# Antibody Fv variants against a universal stress protein from *Aciditerrimonas ferrireducens*

Target: MFDRVVVGTDGSERARRAVDLAAEVARRFGAALELVTVVPERDAIGVVGASVAVADPTGSTALRKAAALEALEALAKELSGLEVRCHVESGSAAEGILKVAEAVGADCIVVGNRGMTGARRVLGSVPATVAHHAPCHVLVAKTDSD

Starting design, with each chain numbered sequentially: VH: EVQLEQSGAELMKPGASVKISCKATGYILKPGFVEWIKQRPGHSLEWIGEIVIGLDKKYYNEKVKGKVTFTADASSNTAYMQLSSLTSEDSAVYYCARSFRNENYWGQGTTLTVSS VL: DIELTQSPATLSVTPGDSVSLSCRASQSGGRARHWYQQKSHESPRLLIKYIDQRLSGIPSRFSGSGSGTDFTLSINSVETEDFGVYFCQQYHHGSFTFGGGTKLDIK

The structures and effects described here come from a structural model and, though plausible, have not been tested by experiment.

## Heavy-chain V52I and light-chain G29V

What follows from enlarging these CDR-H2 and CDR-L1 residues?

The predicted effect is strongly negative, and the starting design remains the working design. I52 extends valine's contact with target A103 to V104. However, V29 loses glycine's faint touch on target G81 and L82, and light-chain F96 leaves target E83. A branched side chain may suit this loop poorly.

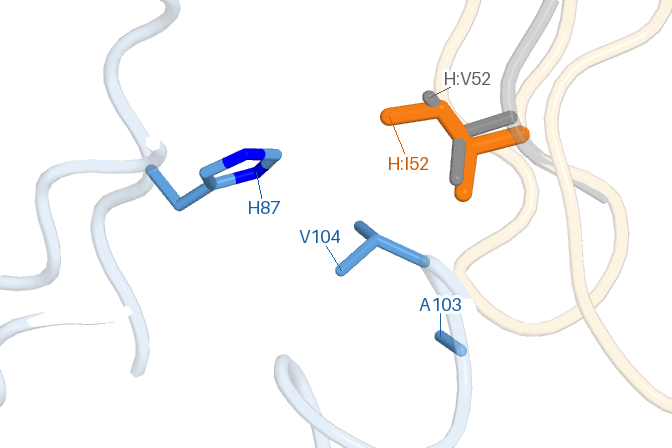
Heavy-chain V52I near target H87, A103 and V104, with the old side chain gray, the new one orange and the target blue. Only one of the repeated predictions is pictured each time, with dashes for its possible hydrogen bonds; a bond that most other predictions lack is treated as absent in the text.

## Heavy-chain V52I and light-chain Q53F

What if V52I comes with an aromatic ring in CDR-L2?

The predicted effect is positive, and both changes enter the working design. I52 again reaches target A103 and V104. F53 trades a hydrogen bond to the target F29 backbone for packing against F29 and G30, while heavy-chain K57 gains a hydrogen bond to target H87. Nonpolar contact plausibly suits both helix ends, and G29V now looks the likelier cause of the earlier loss.

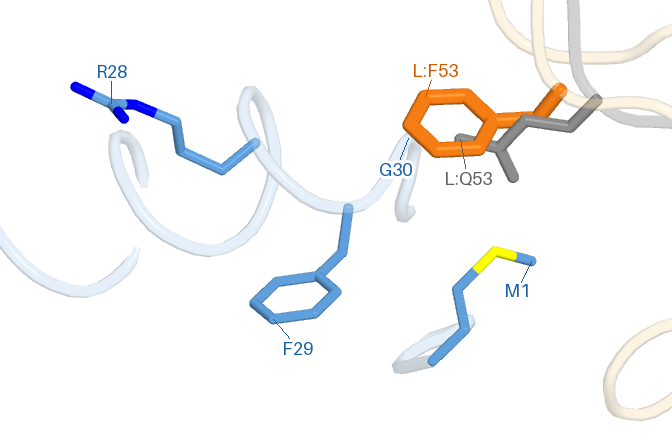
Light-chain Q53F beside target R28, F29 and G30.

## Heavy-chain E50Q and K57L

How does removing two CDR-H2 charges play out?

The predicted effect is sharply negative, with no reliable pose, so neither is kept. E50 formed a salt bridge with target R85, and K57 hydrogen-bonded to target H87 and the C86 backbone. Glutamine lacks the charge and leucine the polar tip, so either could loosen the hold on this strand.

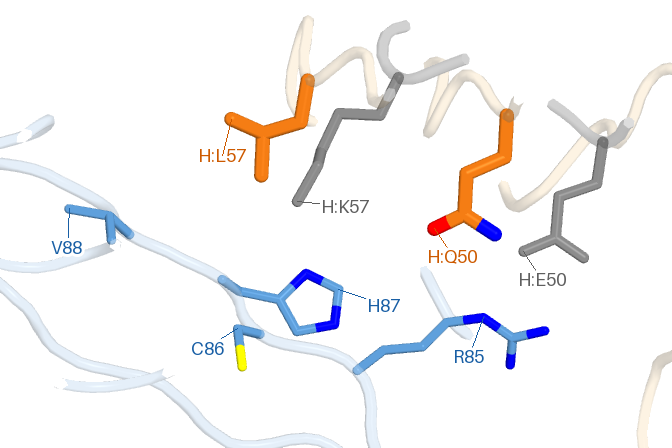
Heavy-chain K57L and E50Q near target R85, C86 and H87.

## Heavy-chain E50Q and light-chain K49H

And if E50Q is paired with a framework change?

Again the predicted effect is strongly negative, and the pair is dropped. The model cannot place this variant confidently. K49 paired with target D3, as E50 did with target R85, and the shorter, mostly neutral histidine is probably a poor substitute.

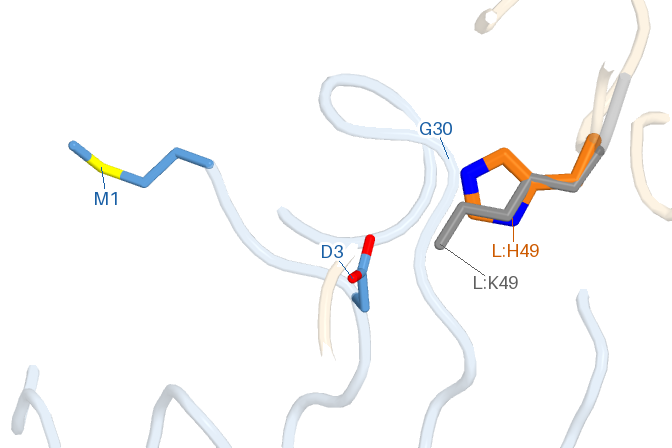
Light-chain K49H near target M1, D3 and G30.

## Light-chain Y91L and F96G

What happens without these two CDR-L3 rings?

A large negative effect is predicted, leaving the working design unchanged. L91 still lies against target E83 but cannot make tyrosine's hydrogen bond to the V84 backbone. G96 gives up phenylalanine's contact with E83. Both losses may matter.

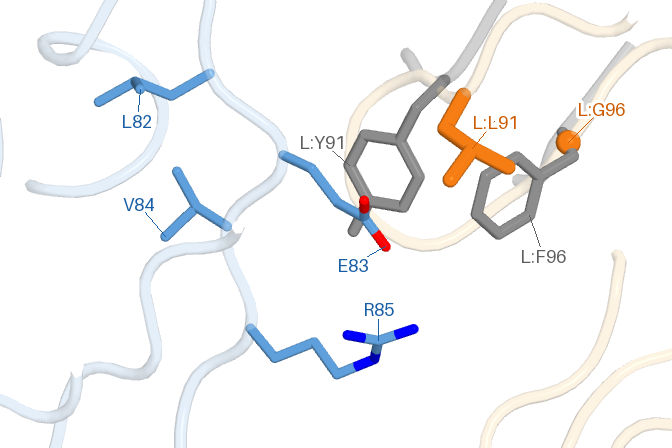
Light-chain Y91L and F96G near target E83, V84 and R85.

## Heavy-chain G54L and R101S

How does a larger CDR-H2 residue combine with a smaller one in CDR-H3?

The predicted effect is heavily negative, without a trustworthy pose, and both are discarded. G54 only grazed target A103. R101 hydrogen-bonded to the target G105 backbone and rested against D107. Serine probably lacks that reach, and leucine may strain the loop.

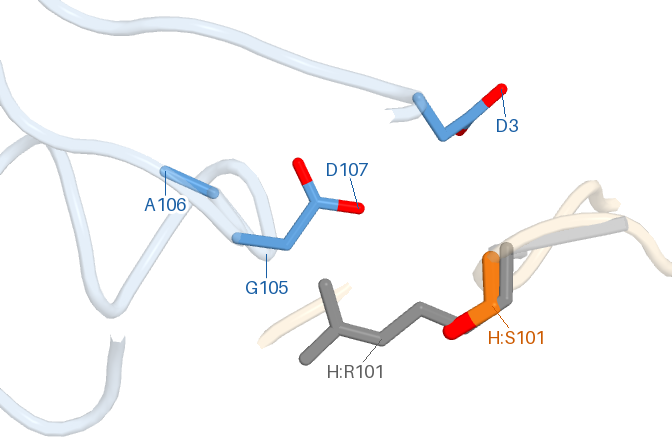
Heavy-chain R101S, overlaid on the earlier pose, near target G105, A106 and D107.

## Light-chain Y50F and Y91N

What comes of replacing tyrosines in CDR-L2 and CDR-L3?

The variant is set aside, as its predicted effect is strongly negative. F50 still covers target G30 and A31 and adds E83, but loses the hydrogen bond to the target A32 backbone. N91 bonds to target E83 instead of the V84 backbone, and light-chain F96 leaves E83. The tyrosines' backbone bonds seem hard to replace.

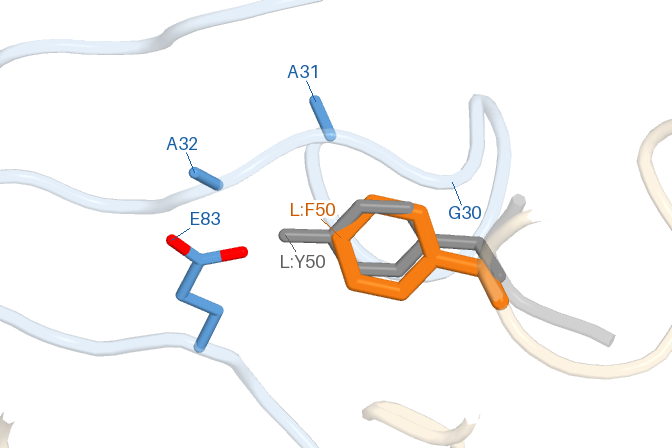
Light-chain Y50F beside target G30, A31, A32 and E83.

## Heavy-chain L55Q and light-chain K49Y

How do a CDR-H2 amide and a framework ring fare?

Their predicted effect is severely negative, no dependable pose emerges, and neither stays. L55 lay against target K99 and A103, where glutamine offers less nonpolar surface. Tyrosine cannot reproduce K49's salt bridge to target D3.

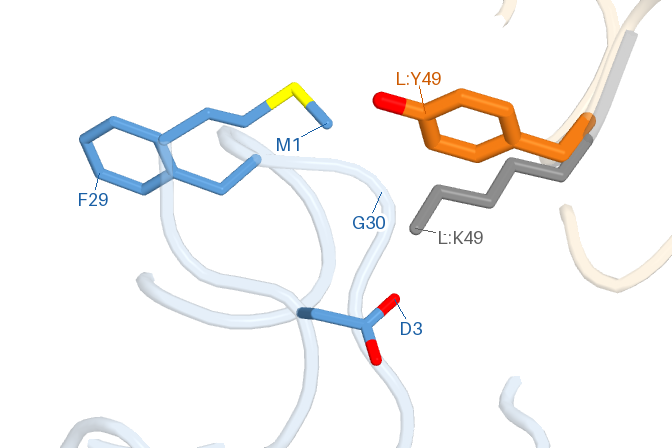
Light-chain K49Y, overlaid on the earlier pose, near target D3, F29 and G30.

## Heavy-chain L55F and light-chain R31W

What do aromatic residues do at these CDR-H2 and CDR-L1 sites?

The prediction is strongly negative, with the pose uncertain, so the working design stands. Phenylalanine may fit target K99 and A103 less well than leucine. R31 bonded to target G81 backbone to backbone, an arrangement that bulky tryptophan could disturb.

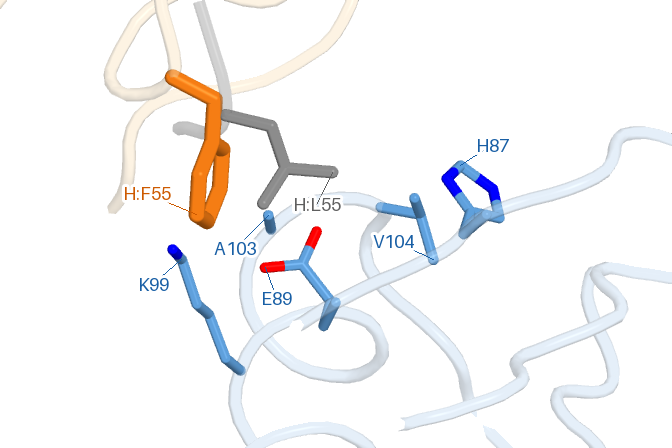
Heavy-chain L55F, overlaid on the earlier pose, near target K99, A103 and V104.

## Heavy-chain L55V and light-chain Y91T

What about shorter, branched side chains?

These have a large negative predicted effect and are not retained. V55 keeps leucine's contacts with target K99 and A103, but T91 bonds to target E83 instead of the V84 backbone. Heavy-chain I52 loses target V104, and heavy-chain K57 loses its bonds to target C86 and H87. Every Y91 replacement has lost the V84 bond, suggesting that it matters.

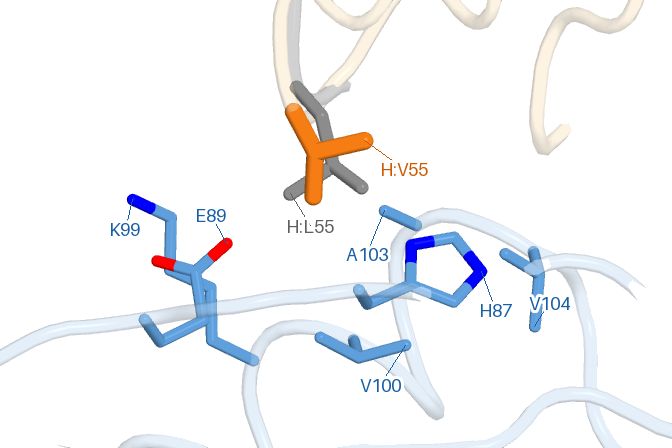
Heavy-chain L55V near target K99, A103 and V104.

## Heavy-chain L55K and Y59E, light-chain G30L and Y50A

What results from changing CDR-H2, CDR-L1 and CDR-L2 together?

The predicted effect is deeply negative, the placement is unreliable, and all four are dropped. Y59 only brushed target R85 to H87, and light-chain G30 brushed target G81. Likelier causes are the charge that K55 brings near target K99 and the loss of Y50, which covered target G30 and A31 and bonded to the A32 backbone.

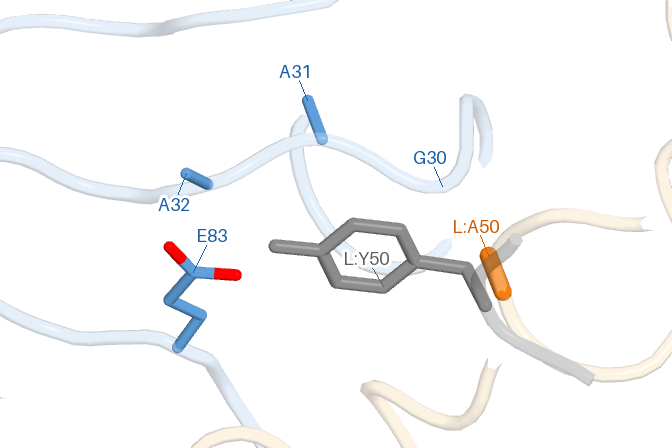
Light-chain Y50A, overlaid on the earlier pose, near target G30, A31, A32 and E83.

## Heavy-chain P31R and S99D, light-chain G30D and R54S

How does redistributing charge across four CDRs turn out?

A positive effect is predicted, and all four join the working design. In CDR-H1, R31 forms a salt bridge with target E102, which proline barely reached. D30 hydrogen-bonds to the target G81 backbone, while light-chain R31 swaps its own bond there for packing. Heavy-chain 99 and light-chain 54 have no stable target contact before or after. The new polar contacts may explain the gain, though no change is isolated.

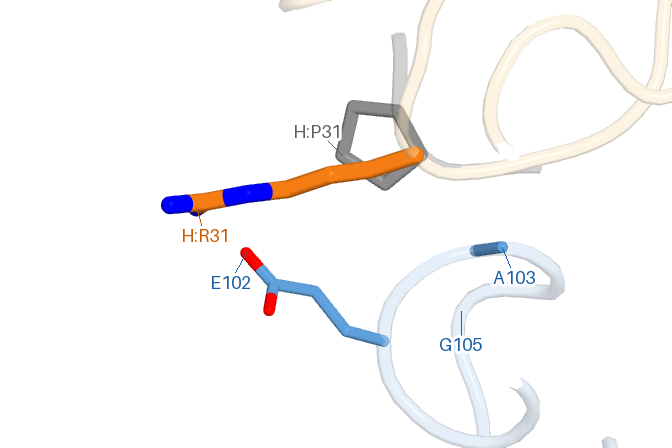
Heavy-chain P31R beside target E102, A103 and G105.

## Heavy-chain N104K and light-chain A32T

What do a CDR-H3 lysine and a CDR-L1 threonine bring?

The predicted effect is about neutral, so neither is adopted. Heavy-chain 104 makes no lasting target contact either way. T32 widens alanine's contact with target E83 to G81 and L82, and light-chain H34 gains a hydrogen bond to E83. The contacts do not explain why no gain follows.

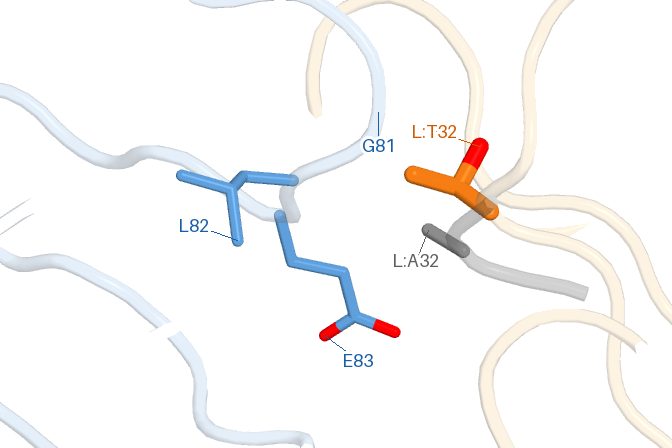
Light-chain A32T beside target G81, L82 and E83.

## Heavy-chain R31L and light-chain D30Y

What if these charged residues become leucine and tyrosine?

The predicted effect is strongly negative, and R31 and D30 stay. L31 loses the salt bridge to target E102, and Y30 merely skims target G81 where aspartate made a hydrogen bond. This supports a role for at least one of those polar contacts.

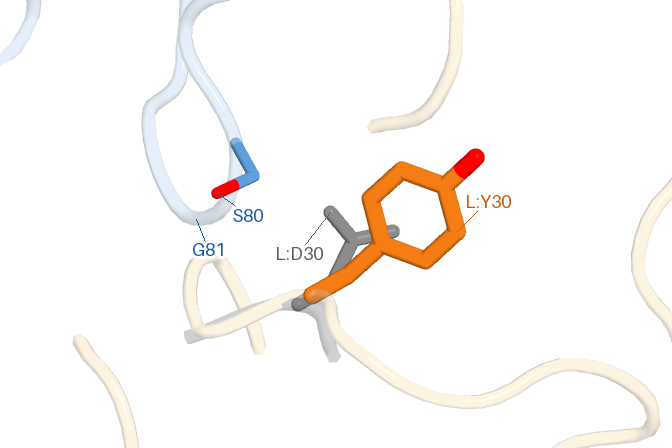
Light-chain D30Y near target S80 and G81.

## Heavy-chain Y59L and light-chain R31Q

How do smaller residues fare at these CDR-H2 and CDR-L1 positions?

Here the predicted effect is positive, and both are carried forward. L59 loses tyrosine's faint contact with target C86 and H87, and Q31 only grazes target G81, where arginine packed. Elsewhere, heavy-chain E35 gains a salt bridge to target R85, heavy-chain K57 settles against target H87, and light-chain A32 meets target L82, although light-chain Y50 loses backbone bonds to target A31 and E83. The benefit may be indirect.

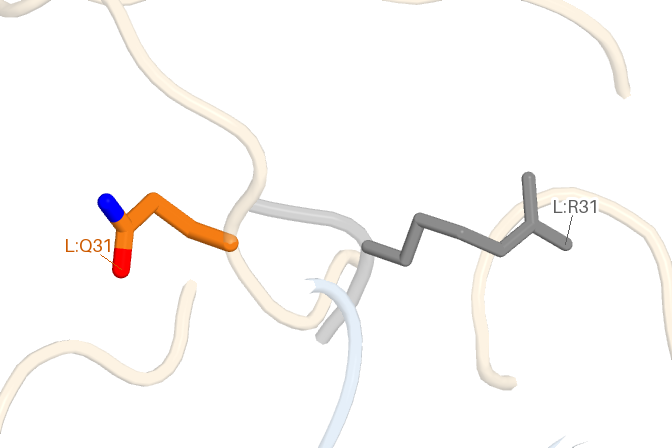
Light-chain R31Q, with the old binder overlaid on the new pose and no target residue close enough to draw.

## Heavy-chain R31K and light-chain F53S

What happens with lysine in CDR-H1 and serine in CDR-L2?

The predicted effect is plainly negative, and the working design is retained. K31 keeps the charge but loses the salt bridge to target E102, perhaps through shorter reach. S53 scarcely meets target G30, whereas phenylalanine covered R28, F29 and G30. Light-chain H34 also loses its bond to target E83.

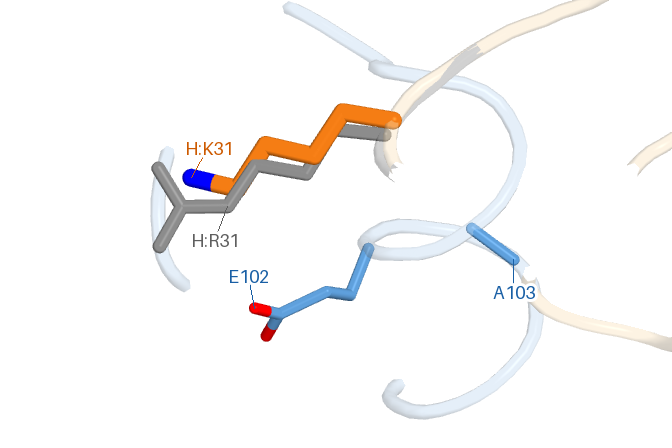
Heavy-chain R31K near target E102 and A103.

## The resulting design

The best design carries heavy-chain P31R, V52I, Y59L and S99D, and light-chain G30D, R31Q, Q53F and R54S. It is predicted to be far better than the start, with a confidently modelled interface.

Final sequence: VH: EVQLEQSGAELMKPGASVKISCKATGYILKRGFVEWIKQRPGHSLEWIGEIIIGLDKKLYNEKVKGKVTFTADASSNTAYMQLSSLTSEDSAVYYCARDFRNENYWGQGTTLTVSS VL: DIELTQSPATLSVTPGDSVSLSCRASQSGDQARHWYQQKSHESPRLLIKYIDFSLSGIPSRFSGSGSGTDFTLSINSVETEDFGVYFCQQYHHGSFTFGGGTKLDIK

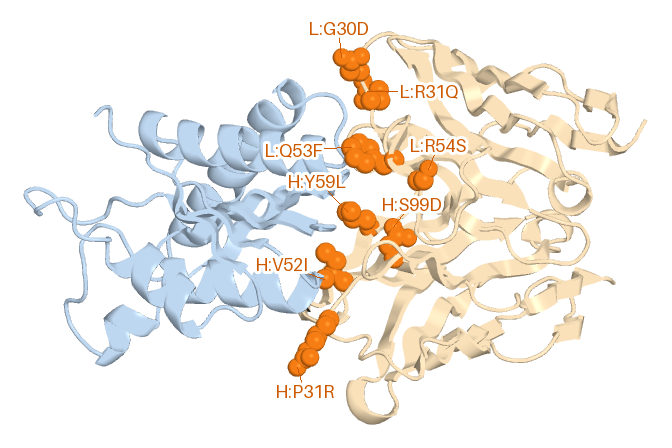
The final complex, with the target pale blue, the binder pale orange and side chains that differ from the start as orange spheres.

## What this target wants

Because changes came in groups, individual preferences are inferences. The predictions favor complementary charges: heavy-chain E35 and E50 at target R85, heavy-chain R31 at target E102, heavy-chain R101 at target D107, and light-chain K49 at target D3.

They also favor nonpolar cover, with heavy-chain I52 and L55 on the target helix from K99 to V104, heavy-chain F33 over target R4, R85 and V104, light-chain F53 on target R28 to G30, and light-chain F96 against target E83. Light-chain Y50 and Y91 and heavy-chain K57 supply long side chains with polar tips that reach the target backbone at A32, V84 and C86, respectively.

The predictions argue against neutralizing the salt bridges, replacing those tyrosines or heavy-chain L55, and putting bulky hydrophobic residues at light-chain 29 to 31.